# Designing a minibinder against ribosome-binding factor A

The target is ribosome-binding factor A from unclassified Candidatus Omnitrophota.

Target sequence: MGRIDRVNQEVKKEVSRVIFQELSDPRLSLVTITSVDVSRDLRNAKIKFSVLGEEKQIQAAQNALNSARGLIRKFVGKNVRMRYTPEINFEYDQSLASSARIDQTLQEIDDERQEDHSGNKEE

Starting minibinder sequence: DRYIRYLLRRFAGDPEIRRKLLELRRAARRARVSERFKRRIAYFVLYAEEMGGRSAVLKMIDAIIRRVRSLQ

Predicted starting complex, target first:
């Protein structure tokens, strides 16, 4: 119901905060956390991320997140109240479908351009 | 430019963010980045706003500017 969803949201917010505020690794400057899936027994968390960049930037971000995993887990354990702090695993999000509100905003921008463009010169 | 223009409207009330967005627009034009890439820029700025507010937006735009300039 709402409990595991709340834990997912709290972990997502804390991991995002740590990346923005506590880590200074330049490989992480263009990383977003797209989803968090904490297992029901709270032992494992799959965290998906996206990167503004190409394969090289994605691999660099993956490596940086893996290296910071222990530190990120420490912050999560300190700042998110759970009986057990899950092991954290980072996975690149190929789908990029992470926030319905942002996706809706971008779709509205896309739709405005199509209407304007259809009445004017192409390319 | 539709995505960066949207961001300029969204942050019109913040002169510092607006200045950085204008700098970003200039850098994106010099680097000839695609509209698809600009759409991703908008996603990341909006994500920063959602997760960390004004300070995260400023940091994200600075990082995006650096990335775009590296493409030249």
């Amino acid at each position: 119901m709402g409990r595991i969803d709340r834990v997912n949201q709290e972990v997502k917010k804390e991991v995002s905060r740590v990346i923005f505020q506590e880590l200074s690794d330049p490989r992480l400057s263009l990383v977003t956390i797209t989803s968090v899936d904490v297992s029901r027994d709270l032992r494992n968390a799959k965290i998906k991320f996206s990167v503004l960049g190409e394969e090289k930037q994605i691999q660099a971000a993956q490596n940086a997140l893996n290296s910071a995993r222990g530190l990120i887990r420490k912050f999560v354990g300190k700042n998110v109240r759970m009986r057990y702090t899950p092991e954290i695993n980072f996975e690149y999000d190929q789908s990029l479908a992470s926030s319905a509100r942002i996706d809706q905003t971008l779709q509205e921008i896309d739709d405005e351009r199509q209407e304007d463009h259809s009445g004017n010169k192409e390319e | 430019d539709r995505y960066i223009r949207y961001l300029l409207r969204r942050f019109a009330g913040d002169p510092e963010i607006r200045r950085k967005l204008l700098e970003l627009r200039r850098a994106a034009r010099r680097a000839r980045v695609s509209e698809r890439f600009k759409r991703r820029i908008a996603y990341f700025v909006l994500y920063a706003e959602e997760m960390g507010g004004r300070s995260a937006v400023l940091k994200m735009i600075d990082a995006i500017i650096r990335r775009v300039r590296s493409l030249q």

All structures and binding effects described here are predicted by computation, and none has been measured.

## 1. Arg67→Pro

For binding to the target, Arg67→Pro is predicted to be detrimental. Arg67, in the binder's fourth helix, rests against target Leu30 and Gln57 and forms a hydrogen bond to Gln57. The proline cannot be placed reliably, so its contacts are unknown. Proline has no hydrogen bond donor and tends to distort helices, and either property could explain the loss. The starting design remains the incumbent, the best design so far.

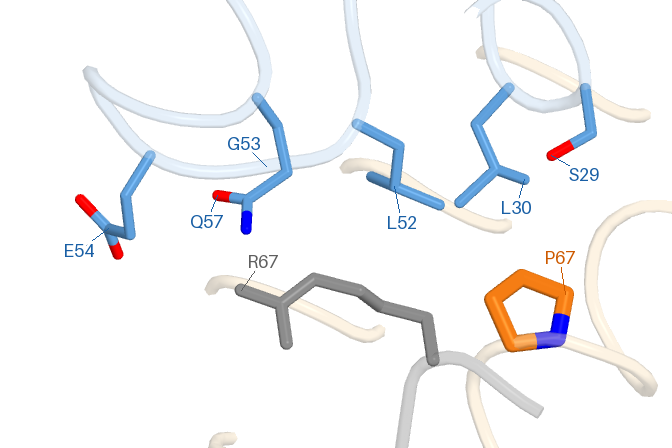
Arg67→Pro, with the old side chain in gray, the new one in orange, and target residues including Leu30 and Gln57 in blue. The close-ups each come from a single predicted structure, whose polar contacts are dashed; some don't hold up in repeat predictions, and the text doesn't count them.

## 2. Arg5→Gln

Arg5→Gln gives a mutant predicted to bind on par with the incumbent. Position 5 lies in the binder's first helix, and neither arginine nor glutamine keeps a lasting contact with the target. The positive charge appears to contribute little here, and the change is not kept.

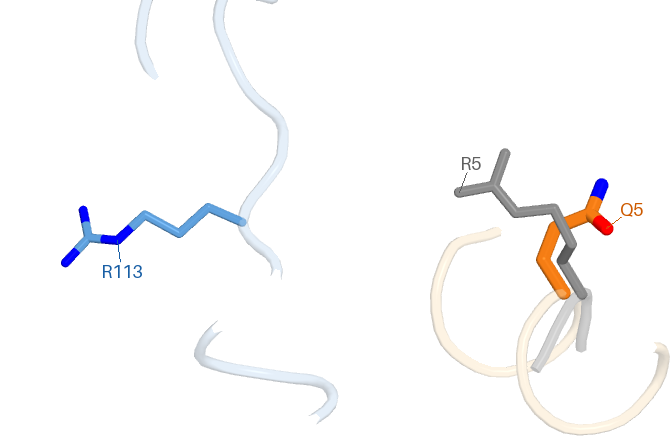
Arg5→Gln, shown with target Arg113.

## 3. Arg67→Tyr

The model suggests that Arg67→Tyr raises affinity for the target. Tyrosine gives up the hydrogen bond to target Gln57 but still lies against that residue and Leu30, and it also reaches Gly53. Elsewhere, binder Ala48 comes into contact with target Phe20.

Glycine leaves its backbone exposed, and a flat aromatic ring is well suited to covering such a surface beside a leucine. This broader packing plausibly outweighs the lost hydrogen bond. The mutant becomes the incumbent.

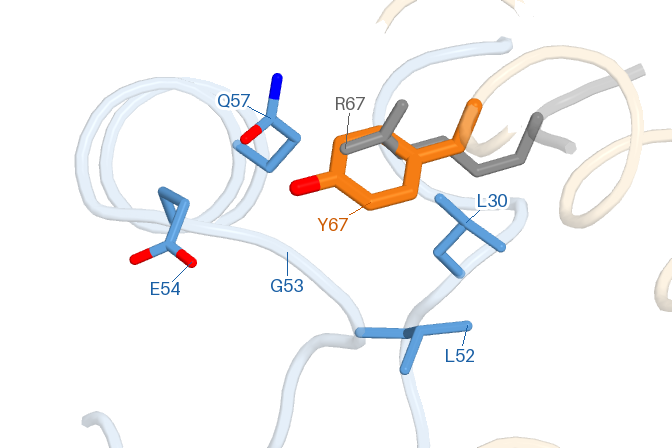
Arg67→Tyr, shown with target Leu30, Gly53 and Gln57.

## 4. Arg9→Asn

Arg9→Asn is expected to be neutral for binding. In the first helix, Arg9 forms a salt bridge with target Glu112, whereas the shorter, uncharged asparagine finds no regular partner. Salt bridges exposed to water often yield little net energy, because both charges are well solvated when apart, and that may be the case here. The incumbent keeps Arg9.

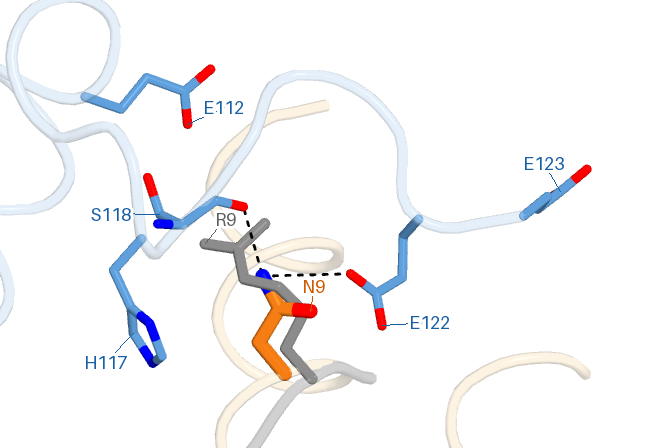
Arg9→Asn, shown with target residues including Glu112 and His117.

## 5. Tyr67→Ala

With Tyr67→Ala, the mutant is predicted to be a poorer binder than the incumbent. The tyrosine ring spans target Leu30, Gly53 and Gln57, but the methyl group of alanine only grazes Leu30. Since alanine is very comfortable in a helix, lost packing is a likelier cause than a disturbed fold. Tyr67 stays.

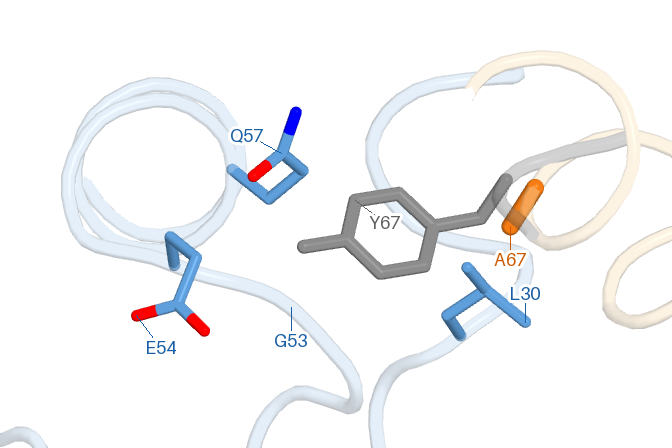
Tyr67→Ala, shown with target Leu30, Gly53, Glu54 and Gln57.

## 6. Tyr47→Trp

According to the model, Tyr47→Trp leaves affinity about where it was. Tyr47, in the binder's third helix, sits against target Phe20, Thr32 and Ile33, with hydrogen bonds to Ser16 and the backbone of Ile33. Tryptophan preserves the packing and the backbone bond, and it touches Ser16 without a hydrogen bond. The site seems to accept either aromatic side chain, each of which carries a donor. Tyr47 is retained.

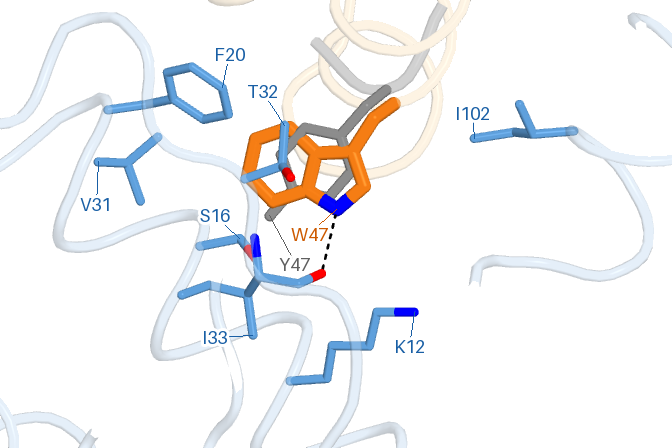
Tyr47→Trp, shown with target Ser16, Phe20, Thr32 and Ile33.

## 7. Arg5→Lys

For predicted binding, Arg5→Lys is neutral. The change keeps the positive charge on the first helix while replacing a guanidinium group with an amine. Neither group settles against the target, so there is apparently no interaction to gain or lose. The incumbent is unchanged.

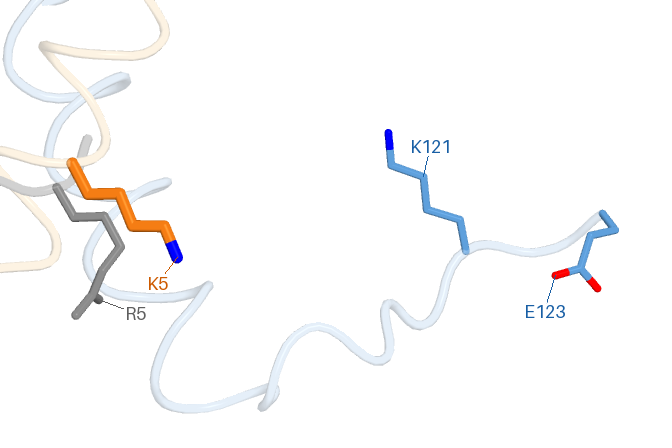
Arg5→Lys, shown with target Lys121 and Glu123.

## 8. Arg40→Lys

Arg40→Lys yields a binder computed to be roughly the incumbent's equal. From the third helix, Arg40 leans on target Leu52 and donates a hydrogen bond to the backbone of Val51. Lysine keeps only the Leu52 contact. Meanwhile, binder Tyr43 gains packing with target Leu96 and a hydrogen bond to Ser98. These gains may offset the lost bond, or that bond may be worth little. Arg40 stays.

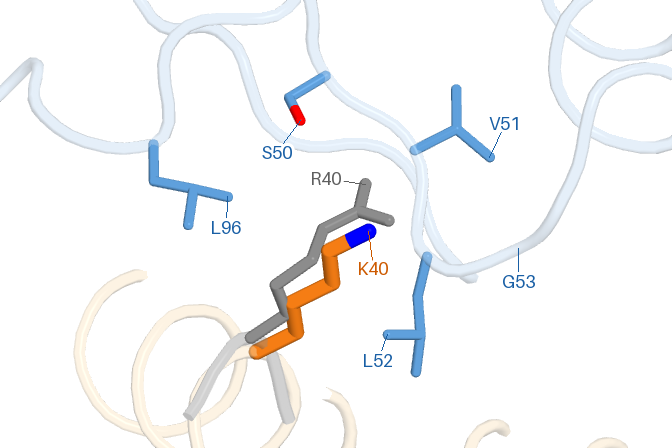
Arg40→Lys, shown with target Val51, Leu52 and Leu96.

## 9. Arg5→Glu

The model suggests that Arg5→Glu leaves affinity essentially unaltered. Glutamate, like arginine, makes no persistent contact with the target. Positive, neutral and negative side chains have now fared alike, which is good evidence that binder position 5 lies outside the working interface. The change is set aside.

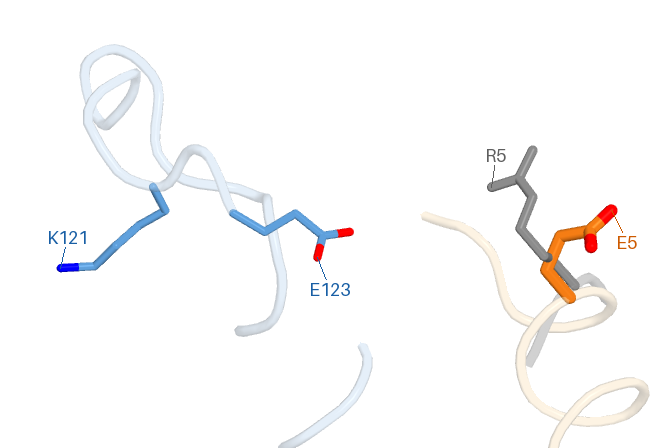
Arg5→Glu, shown with target Lys121 and Glu123.

## 10. Tyr43→His

For binding to the target, Tyr43→His is predicted to be beneficial. In the incumbent, this third-helix tyrosine contacts target Thr32, Ser98, Ile102 and Leu106. Histidine keeps the last three and loses Thr32.

No new contact accounts for the gain. One possibility is that the smaller polar ring fits more easily where a serine borders two hydrophobic side chains. His43 joins Tyr67 in the new incumbent.

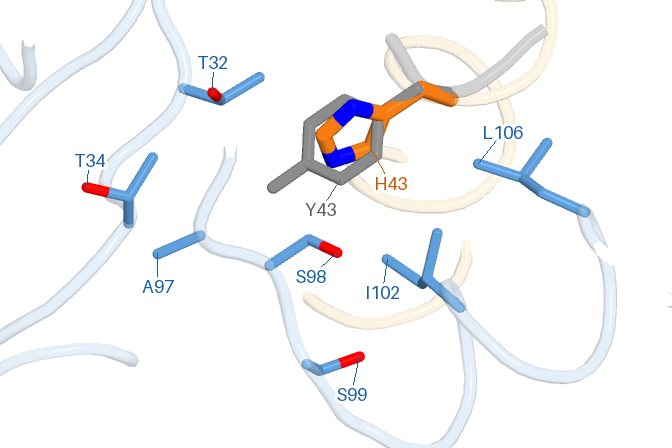
Tyr43→His, shown with target Thr32, Ser98, Ile102 and Leu106.

## 11. Phe44→His

The Phe44→His mutant is expected to bind less well than the incumbent. Phe44 projects from the third helix onto target Leu30, Thr32, Ser50, Val51 and Leu52. Histidine packs against only Thr32 and Leu52, although it adds hydrogen bonds to the backbone at Leu30 and Leu52. A polar ring must shed water to form such bonds, and they may not repay that cost. The change is rejected.

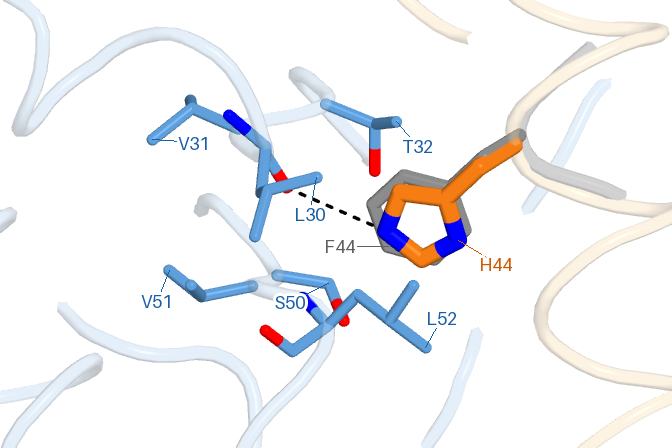
Phe44→His, shown with target Leu30, Thr32 and Leu52.

## 12. Phe44→Asp

In the model, Phe44→Asp leaves affinity higher than before. Aspartate gives up the broad packing of phenylalanine and merely brushes target Thr32 and Leu52. Two other binder residues gain contacts: Arg40 forms a hydrogen bond to target Ser50, and Tyr67 reaches target Leu52.

The contacts of aspartate itself do not explain the improvement. A short side chain may let its neighbors settle closer to the target, whereas histidine still holds a polar ring against that surface. Lost packing alone is therefore an unlikely explanation for the histidine result, since aspartate loses more. Asp44 is carried forward with His43 and Tyr67.

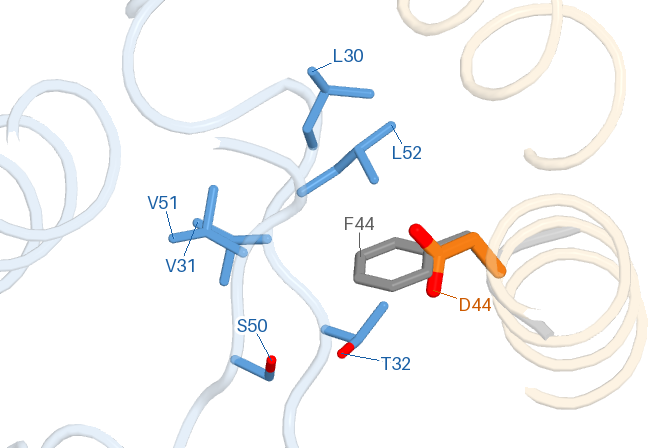
Phe44→Asp, shown with target Thr32, Ser50 and Leu52.

## 13. Arg9→Glu

Arg9→Glu is computed to be neutral for binding. The salt bridge to target Glu112 disappears, and the new glutamate forms no stable contact. That even a reversed charge is tolerated agrees with the asparagine mutant and suggests that this ion pair adds little. The incumbent retains Arg9.

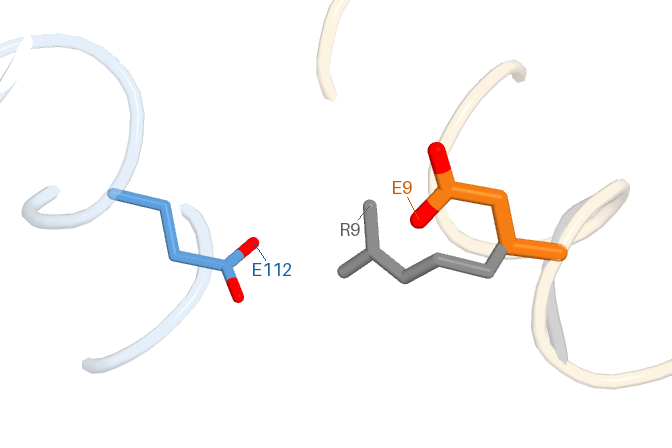
Arg9→Glu, shown with target Glu112.

## 14. Glu50→Tyr

Glu50→Tyr produces a mutant predicted to bind far more poorly than the incumbent. Glu50, in the third helix, makes only glancing contact with target Lys13, Ser99, Arg101 and Ile102. Tyrosine just skims Lys13 and Arg101.

Such light contacts do not explain so large a loss, but charge may. Lys13 and Arg101 are both positive, and in the starting design Glu50 forms a salt bridge with Arg101. Electrostatic attraction needs no tight packing, and a neutral tyrosine would forfeit it. Glu50 stays.

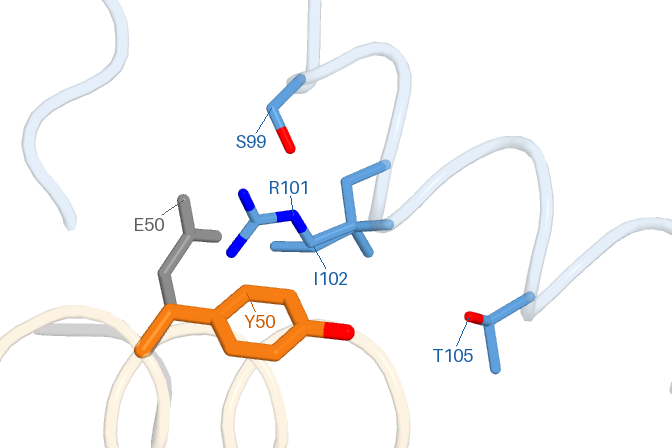
Glu50→Tyr, shown with target Ser99, Arg101, Ile102 and Thr105.

## 15. Ile64→Leu

The model indicates that Ile64→Leu leaves affinity much as it was. In the fourth helix, Ile64 touches target Leu30 and Leu52, while leucine reaches only Leu30. Separately, binder Arg2 gains a hydrogen bond to the backbone of target Ile109. The two isomers are alike in size and hydrophobicity, which probably explains why either serves. Ile64 is kept.

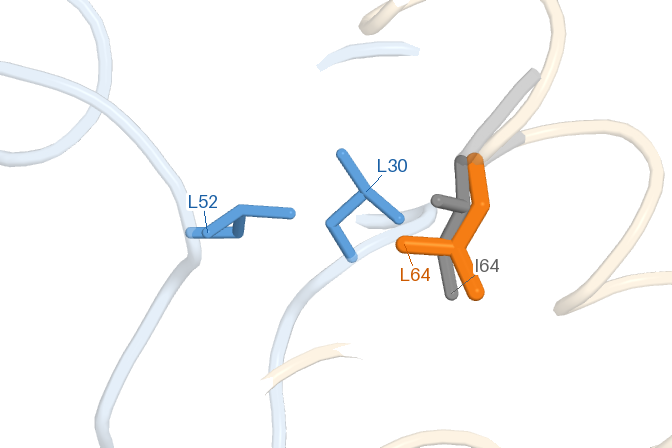
Ile64→Leu, shown with target Leu30 and Leu52.

## 16. Glu50→His

For predicted binding, Glu50→His is strongly detrimental. Like tyrosine, histidine loses the faint contacts with target Ser99 and Ile102 and scarcely meets Lys13 and Arg101. It is smaller than tyrosine but likewise lacks a negative charge, which supports the electrostatic explanation. Both replacements are rings, however, so a poor fit of shape cannot be excluded. The incumbent keeps Glu50.

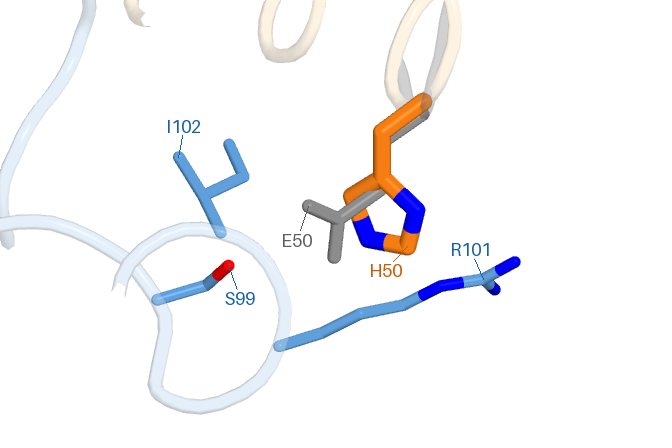
Glu50→His, shown with target Ser99, Arg101 and Ile102.

## 17. Lys59→Asn

Lys59→Asn gives a binder expected to be weaker than the incumbent. Lys59 extends from the fourth helix to donate a hydrogen bond to the backbone of target Phe20. Asparagine is also a donor, but it makes only slight contact with Phe20, presumably because it is too short to span the gap. Added packing between binder Arg39 and target Asp110 does not appear to compensate, and Lys59 is retained.

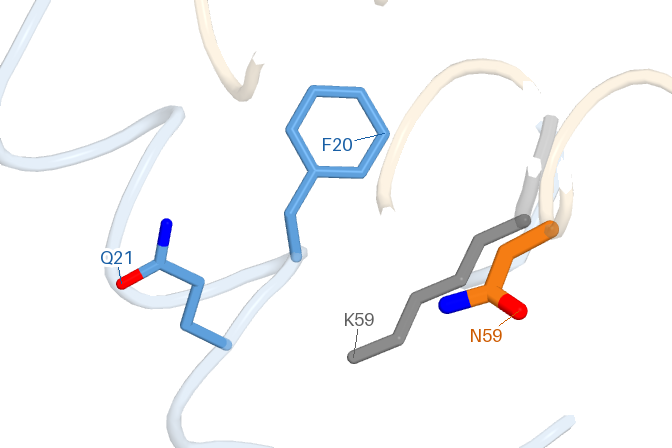
Lys59→Asn, shown with target Phe20 and Gln21.

## The final design

The best design overall is mutant 12, which carries Tyr43→His, Phe44→Asp and Arg67→Tyr. It is predicted to bind far better than the starting design, and its interface is modelled with confidence.

Final sequence: DRYIRYLLRRFAGDPEIRRKLLELRRAARRARVSERFKRRIAHDVLYAEEMGGRSAVLKMIDAIIRYVRSLQ

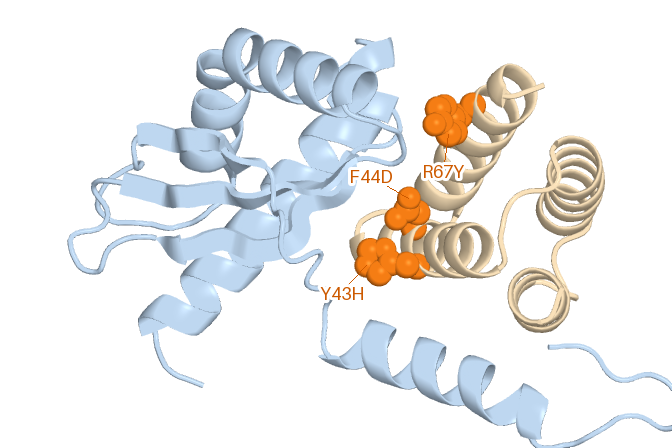
The final complex, with the target in pale blue, the binder in pale orange, and the side chains that differ from the start as orange spheres.

## What this target wants from a binder

The modelled interface rests mainly on the binder's third and fourth helices. Around target Leu30 and Leu52, the predictions favor a broad aromatic side chain, tyrosine, at binder position 67, and accept either isoleucine or leucine at 64. At 44 they prefer the short aspartate to phenylalanine, and phenylalanine to histidine.

Around target Phe20, they favor the long donor lysine at binder position 59 and accept tyrosine or tryptophan at 47. Near target Ile102 and Leu106, they prefer histidine to tyrosine at binder position 43. They strongly favor glutamate at 50, probably for its charge near target Lys13 and Arg101. Binder Tyr3, Tyr6, Arg39, Leu46 and Met60 are among the other residues at the interface, but no mutant tests their importance.

The changes to avoid, on these predictions, are tyrosine or histidine at binder position 50 above all, along with proline or alanine at 67, histidine at 44 and asparagine at 59. Positions 5 and 9 tolerate both loss and reversal of charge, with no predicted gain from either.